Biochemist: The target is a DUF1349-domain-containing protein from leotiomyceta, possibly just one domain of it: MPPESSSFTPLNIPSNSVPEWMGTFTLSAPPNSNLWRKPPARDTSTAPILYTSLSSPFVSAEVTVSANWEFEWDQAGLVIFAGGVPLAGQAAALLRSAQGNAPPAYTPPQPATKWVKVGLEYCYSACHATSVCANSEGADWSLTALPPCRAGRSDLRIKMERLGDALWVWFEDDRDGWKKLREVTWFFWGVEDKAIRVGVYASRPANLHPSIYPRGTSGGGGDREIRARRGQRELVVDFDGLEIR

The starting design is a 67-residue minibinder: SEREELRRQRAALAAELDRLPPGPDAFAQMIAIGIRFLKGFQPGDPDIREEHFEFMANEIEFRAAAQ

Backbone model:
């Protein structure tokens, strides 16, 4: 059974679009959406995310993802944070500054939040198993070719689980069952004072900015056509069988 | 419980933000609403405090980008 919908926090999506049932649902991502980190602590956090905060130690999470993948770097899957989600933009800064109140719960200065995202990613006109882990140094990205029995497939079941201080990542192969994708040996080390947040993400990093089209085509219905295309340019990801323990 | 109150706060915040007319002052007005909600609900649980702040900042930023 998935967690109740009321336990999920939506980020970078309309709050009224949280699914009523978290076992089978969709999540849409606009162009230019990503979760990333470059040194020194240059975070991008514009990807749609639905996460739940765990009151007990993380055990495992798994989900099946599928989509009509179209653009380079289209991706979706599971995400886990050891602490607060990095906030990008001015609203957080203005809320802290204008109010003068301390942020949630006092803590000493902290390293950048560790996170891992895993799932399917479209690259080179094919789906790959993707994994990214981030710590204070930055993000570390890897793509893994799917086994031959999954060539040309647009779906994958992925799992992440805790083993001691490590986060283990698996994907399901039709023939061989769970195959190891990645181990992040340090994910749970030194995070005893942080809430673990786990959920799903979708991301369309490709920049489909309308301003790259010349105004020289102004004889056509430029603004209306661009707005219609913007609505058609979202990645819609199907999630099925979400489990979080 | 504080989690039940967080859910009520989120619904109330979204409703207030939905009622704002678009315009050049909308972002400043959303920040003012956010400050009022932060002052009006100060949970003792640090995780709930952080989730309250994160949801609010994300809502305002997302809505501002939609304009």
């Amino acid at each position: 059974m998935p967690p109740e919908s009321s336990s999920f926090t939506p980020l970078n999506i309309p709050s009224n679009s949280v699914p009523e049932w978290m076992g089978t649902f969709t999540l849409s991502a606009p162009p230019n959406s990503n979760l990333w980190r470059k040194p020194p602590a240059r975070d991008t956090s514009t990807a749609p995310i639905l996460y739940t905060s765990l009151s007990s130690p993380f055990v495992s999470a798994e989900v099946t993802v599928s989509a009509n993948w179209e653009f380079e770097w289209d991706q979706a899957g599971l995400v886990i944070f050891a602490g607060g989600v990095p906030l990008a933009g001015q609203a957080a800064a203005l809320l802290r500054s204008a109010q003068g109140n301390a942020p949630p719960a006092y803590t000493p200065p902290q390293p950048a939040t560790k996170w891992v995202k895993v799932g399917l990613e479209y690259c080179y006109s094919a789906c790959h198993a993707t994994s990214v882990c981030a710590n204070s140094e930055g993000a570390d990205w890897s793509l893994t070719a799917l086994p031959p029995c999954r060539a040309g497939r647009s779906d994958l079941r992925i799992k992440m689980e805790r083993l001691g201080d490590a986060l283990w990542v698996w994907f399901e192969d039709d023939r061989d069952g769970w195959k190891k994708l990645r181990e992040v040996t340090w994910f749970f080390w030194g995070v005893e004072d942080k809430a673990i947040r786990v959920g799903v993400y979708a991301s369309r990093p490709a920049n489909l900015h309308p301003s790259i089209y010349p105004r020289g085509t102004s004889g056509g219905g430029g603004d209306r056509e661009i707005r219609a295309r913007r609505g058609q340019r979202e990645l819609v990801v199907d999630f099925d069988g979400l489990e979080i323990r | 419980s504080e989690r039940e109150e967080l859910r009520r706060q989120r619904a109330a915040l979204a409703a207030e933000l939905d009622r704002l007319p678009p315009g050049p002052d909308a972002f400043a007005q959303m920040i003012a609403i956010g400050i009022r909600f932060l002052k009006g609900f100060q949970p003792g649980d640090p995780d709930i405090r952080e989730e309250h702040f994160e949801f609010m900042a994300n809502e305002i930023e997302f809505r501002a980008a939609a304009q």

Where does it sit?

Structural biologist: Its three helices cover a site that includes the target's stretch from Ser6 to Asn16, strand residues Tyr51, Ser53 and Arg197, and a loop and helix running from Gly83 to Gln99. Every structure and effect on binding here is a computational prediction, with nothing measured.

Biochemist: The first round is F62M, in helix 3, where Phe62 rests against the target's Asn12, Ile13 and Pro14. Does the binder bind better with it?

Structural biologist: Yes, it is predicted to, and this becomes the current lead. Met62 touches the same loop residues, so its contacts don't explain the gain, though binder Arg10 adds a hydrogen bond to the target's Phe8 backbone.

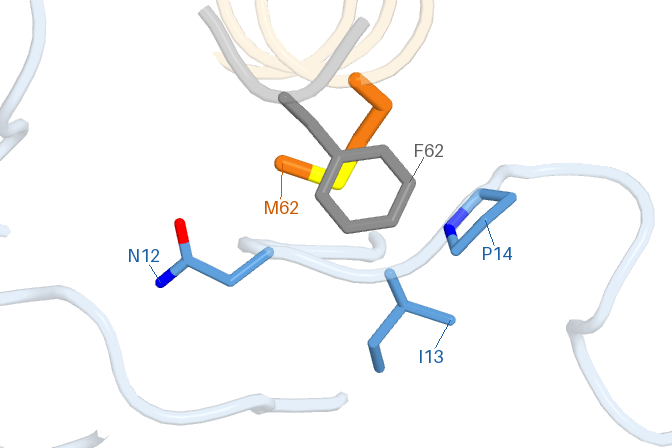
F62M beside target Asn12, Ile13 and Pro14, with the old side chain gray, the new one orange and target residues blue. Only one of the repeated predictions is pictured each time, with dashes for its possible hydrogen bonds; some don't hold up in repeat predictions, and the text doesn't count them.

Biochemist: In helix 2, Phe27 touches target Gln90 and Leu94, and Leu38 touches Leu95 and Gln99. Do F27H and L38S, with M62L at the loop contact, weaken or strengthen the association?

Structural biologist: They weaken it greatly in the prediction, and no reliable pose emerges. Making two hydrophobic contacts polar may be responsible, but the substitutions can't be separated.

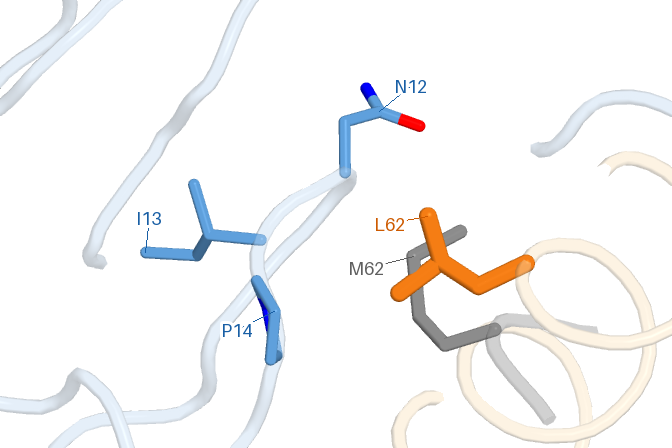
M62L beside target Asn12, Ile13 and Pro14.

Biochemist: Would F55N help or hurt? Phe55, in helix 3, lies against target Pro10 and Ser15.

Structural biologist: Neither, really, as modelled, so the lead stays. Asn55 only grazes target Thr9, while binder Arg10 takes up contact with Pro10 and Ser15, perhaps compensating for the missing ring.

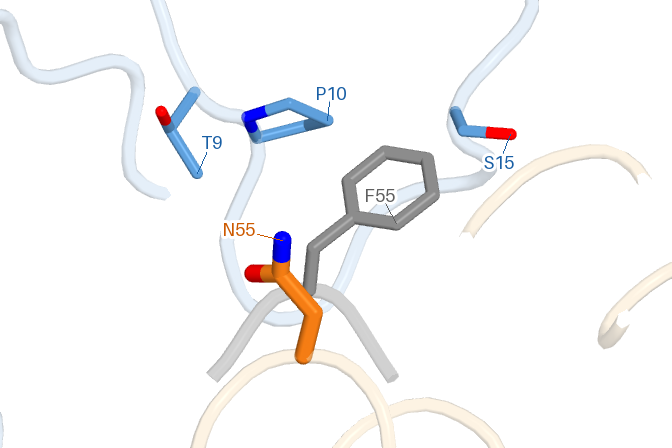
F55N with target Thr9, Pro10 and Ser15.

Biochemist: Binder Gly34 grazes target Leu95, Phe53 nestles among target Leu87, Ala92, Leu95 and Arg96, and Ala57 meets that same Ala92. How does G34A with F53H and A57F compare with the current lead?

Structural biologist: Its predicted affinity falls far short. Ala34 still grazes Leu95, and Phe57 reaches target Leu87, Ala91 and Ala92, but His53 merely brushes target Gln99. Lost hydrophobic packing at 53 is a plausible cause, as is crowding at 57.

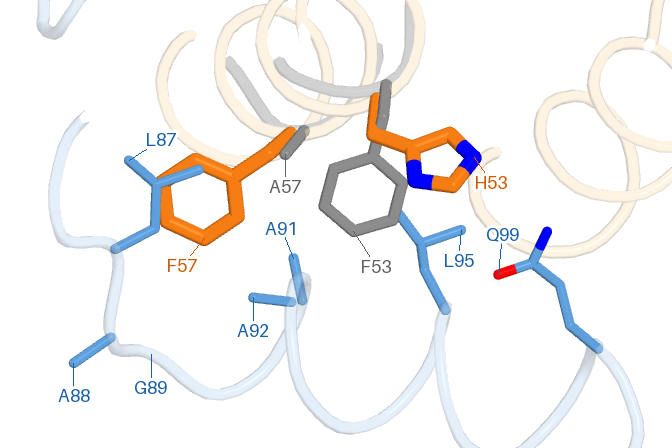
A57F and F53H with target Leu87, Ala91, Ala92, Leu95 and Gln99.

Biochemist: Glu61, in helix 3, touches target Gly89 and hydrogen-bonds to the backbone of Gln90 and Ala91. Does E61W make the binder stick better?

Structural biologist: No, computed binding is much worse. Trp61 leans on Gln90 without those bonds. The carboxylate probably caps the start of the target helix, accepting hydrogen bonds from exposed backbone amides, which tryptophan cannot do.

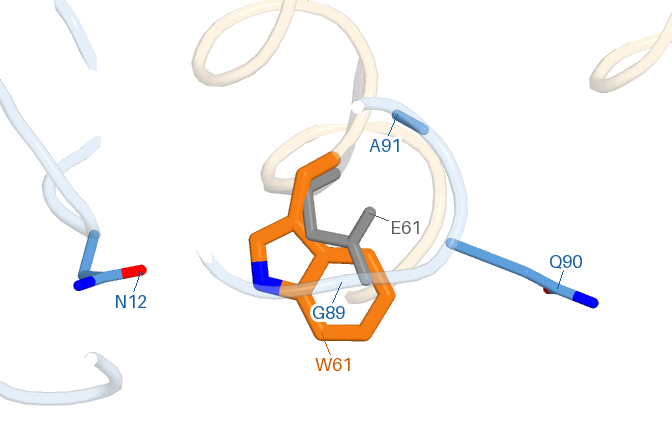
E61W with target Asn12, Gly89, Gln90 and Ala91.

Biochemist: Is binding better with L38F, A57I and E61L? The old residues all meet that target helix, at Leu95 and Gln99, at Ala92, and at its start, respectively.

Structural biologist: No, it is predicted to be worse. Phe38 moves to target Pro104 and Tyr106, Ile57 to target Leu95, and Leu61 touches target Ala91 without hydrogen bonding. Losing the cap may again contribute.

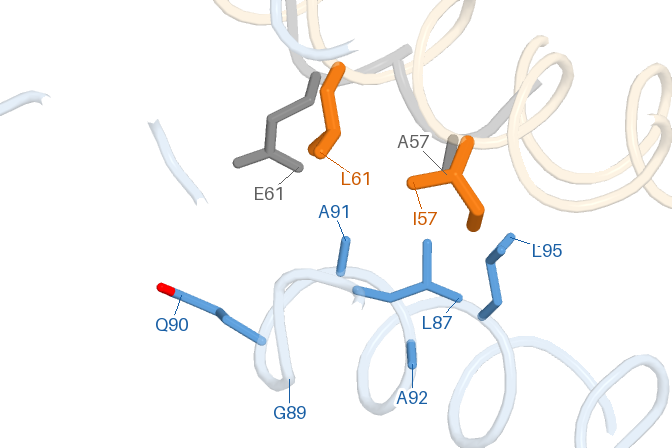
A57I and E61L with target Gln90, Ala91, Ala92 and Leu95.

Biochemist: Met56, in helix 3, rests on target Leu95. Does M56V weaken or strengthen the association?

Structural biologist: It strengthens the modelled association and joins Met62 in the current lead. Val56 hardly reaches Leu95, while binder Phe53 adds contact with target Gln99. A shorter side chain may let its neighbors settle against the helix.

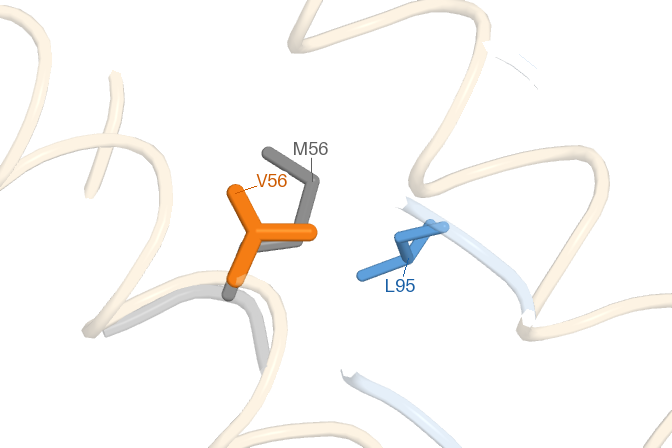
M56V beside target Leu95.

Biochemist: Would I31T, E50D and F53P help or hurt? Ile31 touches target Ala91 and Leu94, Glu50 forms a salt bridge with target Arg197, and Phe53 covers the patch around target Leu87 and Leu95.

Structural biologist: They are expected to hurt badly, and the binder can't be placed with confidence. Proline removes the ring and may distort helix 3, though the other substitutions could also matter.

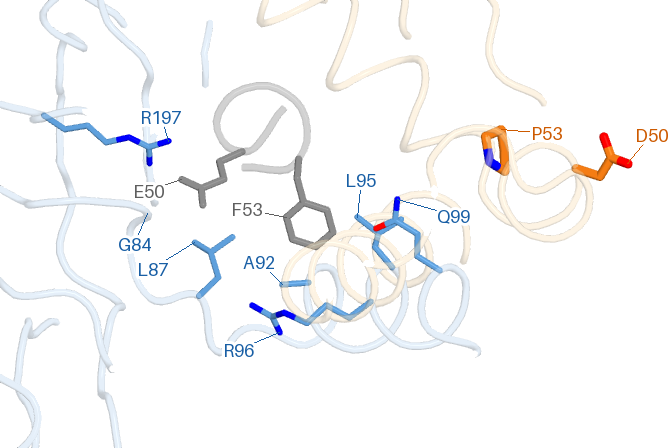
F53P and E50D, laid onto the earlier design's pose, with target Leu87, Leu95, Arg96 and Arg197.

Biochemist: Met62 still lies against target Asn12, Ile13 and Pro14. How does M62F compare with the current lead?

Structural biologist: It falls far short in predicted affinity. Phe62 keeps those partners, but binder Asn58 loses hydrogen bonds to the backbone of target Pro10 and Ile13. In this sequence, the rigid ring may seat the loop less well.

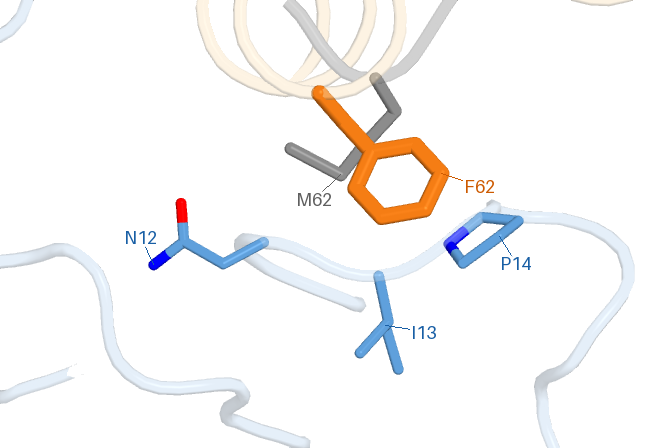
M62F beside target Asn12, Ile13 and Pro14.

Biochemist: Does M62F together with F53V and A66Q make the binder stick better? Phe53 covers its usual patch, and Ala66, near the end of helix 3, has no consistent target contact.

Structural biologist: No, predicted binding is much worse. Val53 retains only target Ala92, Phe62 keeps the loop, and Gln66 finds no steady partner. Valine is probably too small for the patch, but M62F alone is already costly.

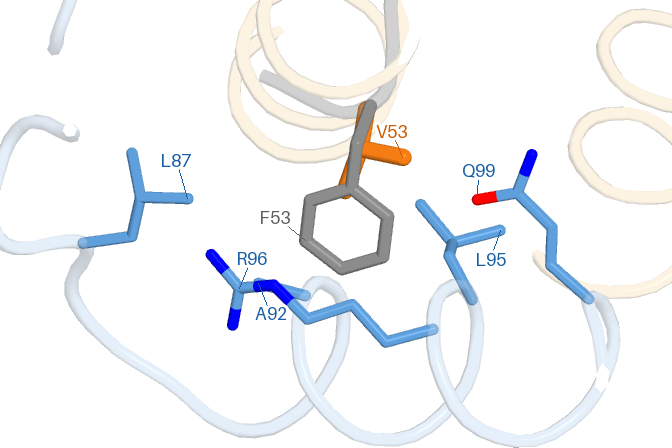
F53V with target Leu87, Ala92, Leu95, Arg96 and Gln99.

Biochemist: Binder Arg3 grazes target Ser53, Ile35 touches target Ala98, and Glu61 bonds to the target's Ala91 backbone. Do R3W, I35P and E61A weaken or strengthen the association?

Structural biologist: They weaken it sharply, as computed. Trp3 still grazes Ser53, Pro35 touches target Leu95 and Ala98, and Ala61 scarcely reaches Ala91. Both the lost cap and a proline within helix 2 are suspects.

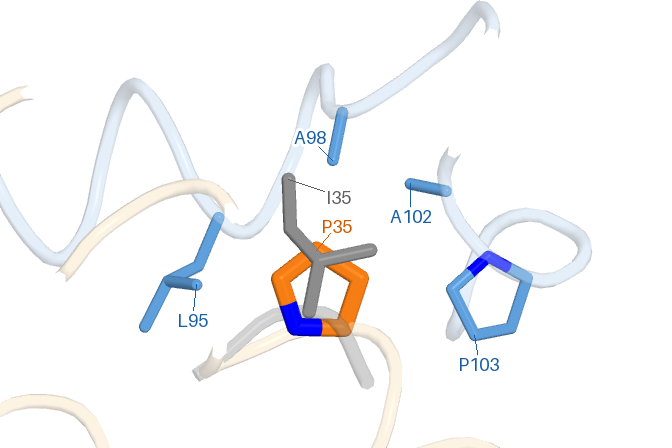
I35P with target Leu95, Ala98, Ala102 and Pro103.

Biochemist: Would I31W, E54L and F55M help or hurt? Glu54 hydrogen-bonds to target Tyr51 and the Val85 backbone, touches Leu87 and pairs with Arg197. Ile31 meets target Ala91 and Leu94, and Phe55 meets target Pro10 and Ser15.

Structural biologist: They hurt greatly in the prediction, leaving no trustworthy pose. Leucine cannot reproduce the glutamate's polar network, and tryptophan may crowd the target helix, but neither is tested alone.

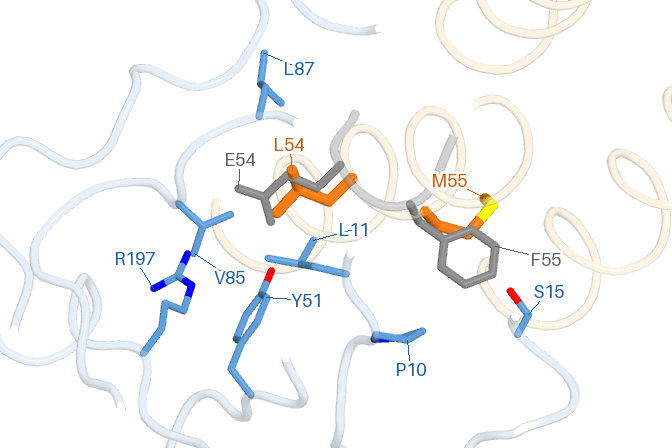
E54L and F55M with target Pro10, Ser15, Tyr51, Val85 and Arg197.

Biochemist: Leu6, in helix 1, has no lasting contact with the target. How does L6F compare with the current lead?

Structural biologist: Its computed affinity falls short. Phe6 finds no steady partner either, and binder Arg10 loses its hydrogen bond to target Thr9, so the effect may be indirect.

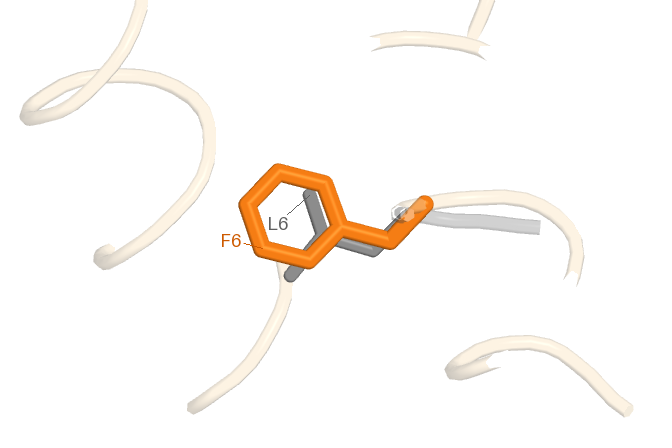
L6F, with no target residue close enough to be drawn.

Biochemist: Do E50Q, F55S and E59S make the binder stick better? Along helix 3, Glu50 pairs with target Arg197, Phe55 touches target Pro10 and Ser15, and Glu59 hydrogen-bonds to that serine.

Structural biologist: No, they make modelled binding worse. Gln50 only brushes target Gly84 and Arg197, Ser55 has no stable contact, and Ser59 skims target Asn16. Since F55N is tolerated in an earlier lead, I suspect the lost salt bridge or hydrogen bond.

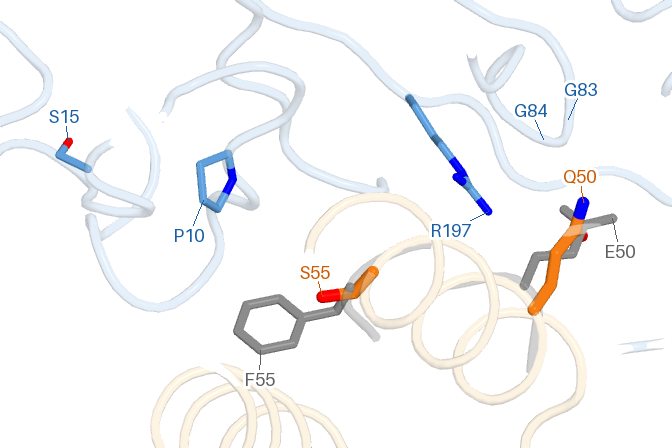
E50Q and F55S with target Pro10, Ser15, Gly84 and Arg197.

Biochemist: Is binding better with L6F, M62F and A66Q together? Leu6 and Ala66 lack steady contacts, while Met62 lies on target Asn12, Ile13 and Pro14.

Structural biologist: Yes, it is predicted to be better, and all three join Val56 in the current lead. Phe6 now rests on target Thr9, and binder Arg7 bonds to the target's Ser6 backbone. Phe62 keeps the loop, and Gln66 remains unengaged. Helix 1 may sit more snugly, but L6F and M62F each lose alone and A66Q is never isolated, so the contacts don't fully explain this.

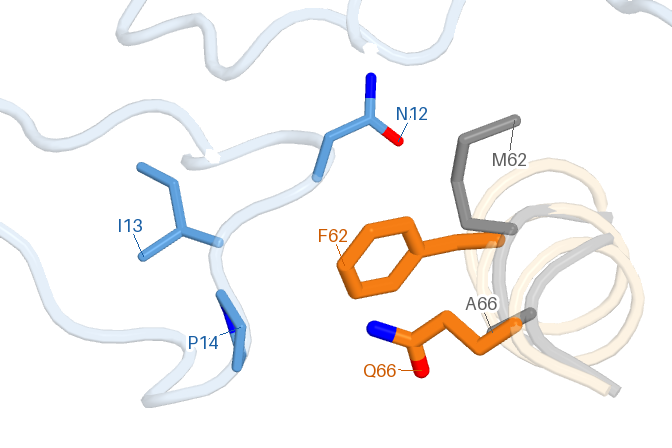
M62F and A66Q, with the old binder laid onto the new pose, beside target Asn12, Ile13 and Pro14.

Biochemist: Glu51, in helix 3, hydrogen-bonds to target Thr9, Tyr51 and Ser53. Does E51W weaken or strengthen the association?

Structural biologist: It greatly weakens the predicted association. Trp51 just grazes Ser53, and binder Arg7 and Arg10 lose bonds to target Ser6 and Thr9. That cluster of hydroxyls probably suits a carboxylate much better than a bulky ring.

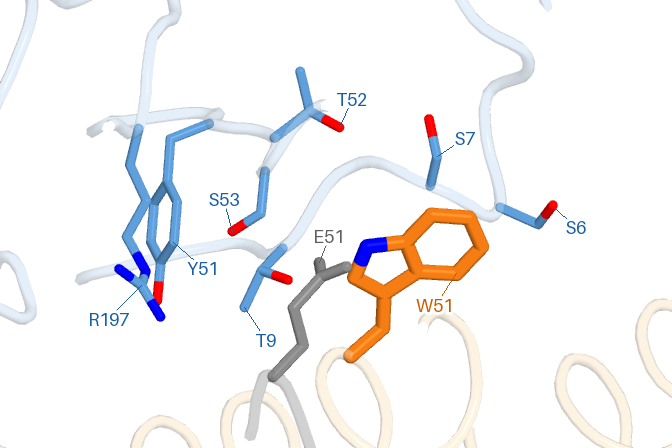
E51W with target Ser6, Thr9, Tyr51 and Ser53.

Biochemist: Would F53Y, E54Q and F62L help or hurt? Phe53 covers its patch, Glu54 touches target Val85 and Leu87 and pairs with Arg197, and Phe62 lies along the target's Asn12 loop.

Structural biologist: They are expected to hurt a great deal. Tyr53 hydrogen-bonds to target Arg96 and the Ala92 backbone but leaves Leu87. Gln54 touches target Gly84 and Leu87 without the salt bridge, and Leu62 hardly reaches the loop. Any of these losses could outweigh the new bonds.

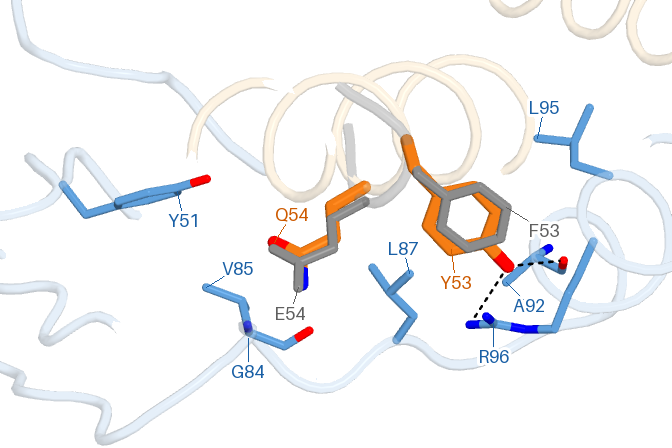
F53Y and E54Q with target Leu87, Ala92, Arg96 and Arg197.

Biochemist: Which design comes out best overall?

Structural biologist: The one differing from the start by L6F, M56V and A66Q, with Phe62 restored. It is predicted to bind far better than the start, with a confidently modelled interface: SEREEFRRQRAALAAELDRLPPGPDAFAQMIAIGIRFLKGFQPGDPDIREEHFEFVANEIEFRAAQQ

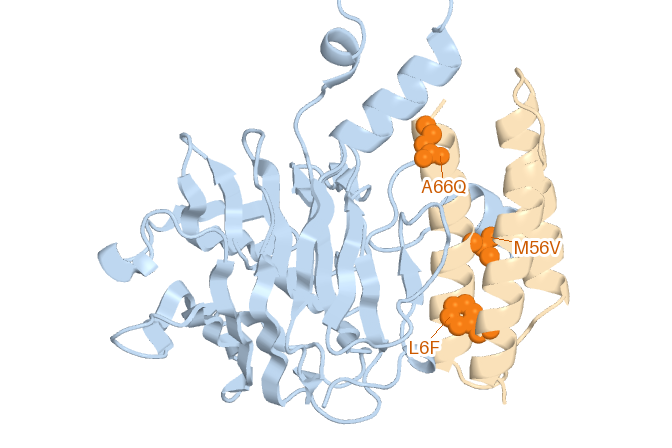
The final complex, with the target pale blue, the binder pale orange and side chains that differ from the start as orange spheres.

Biochemist: So what does this target want from a binder?

Structural biologist: The predictions favor a helix 3 that combines glutamates with hydrophobic packing. Single substitutions make the clearest case for binder Glu51, facing the target's strand hydroxyls, and Glu61, capping its helix. Combined substitutions suggest keeping Glu50 and Glu54 beside target Arg197, Phe53 on the patch around target Leu87 and Leu95, and hydrophobic residues at binder positions 27, 31, 35 and 38.

They also favor compact valine at 56 and possibly a small residue at 57, while 55 tolerates asparagine. Position 62 depends on context: methionine wins as a lone change, yet phenylalanine serves in the best design alongside Phe6 and Gln66. They disfavor tryptophan at 51 or 61 and, less certainly, prolines within the helices or removing the negative charges that face Arg197.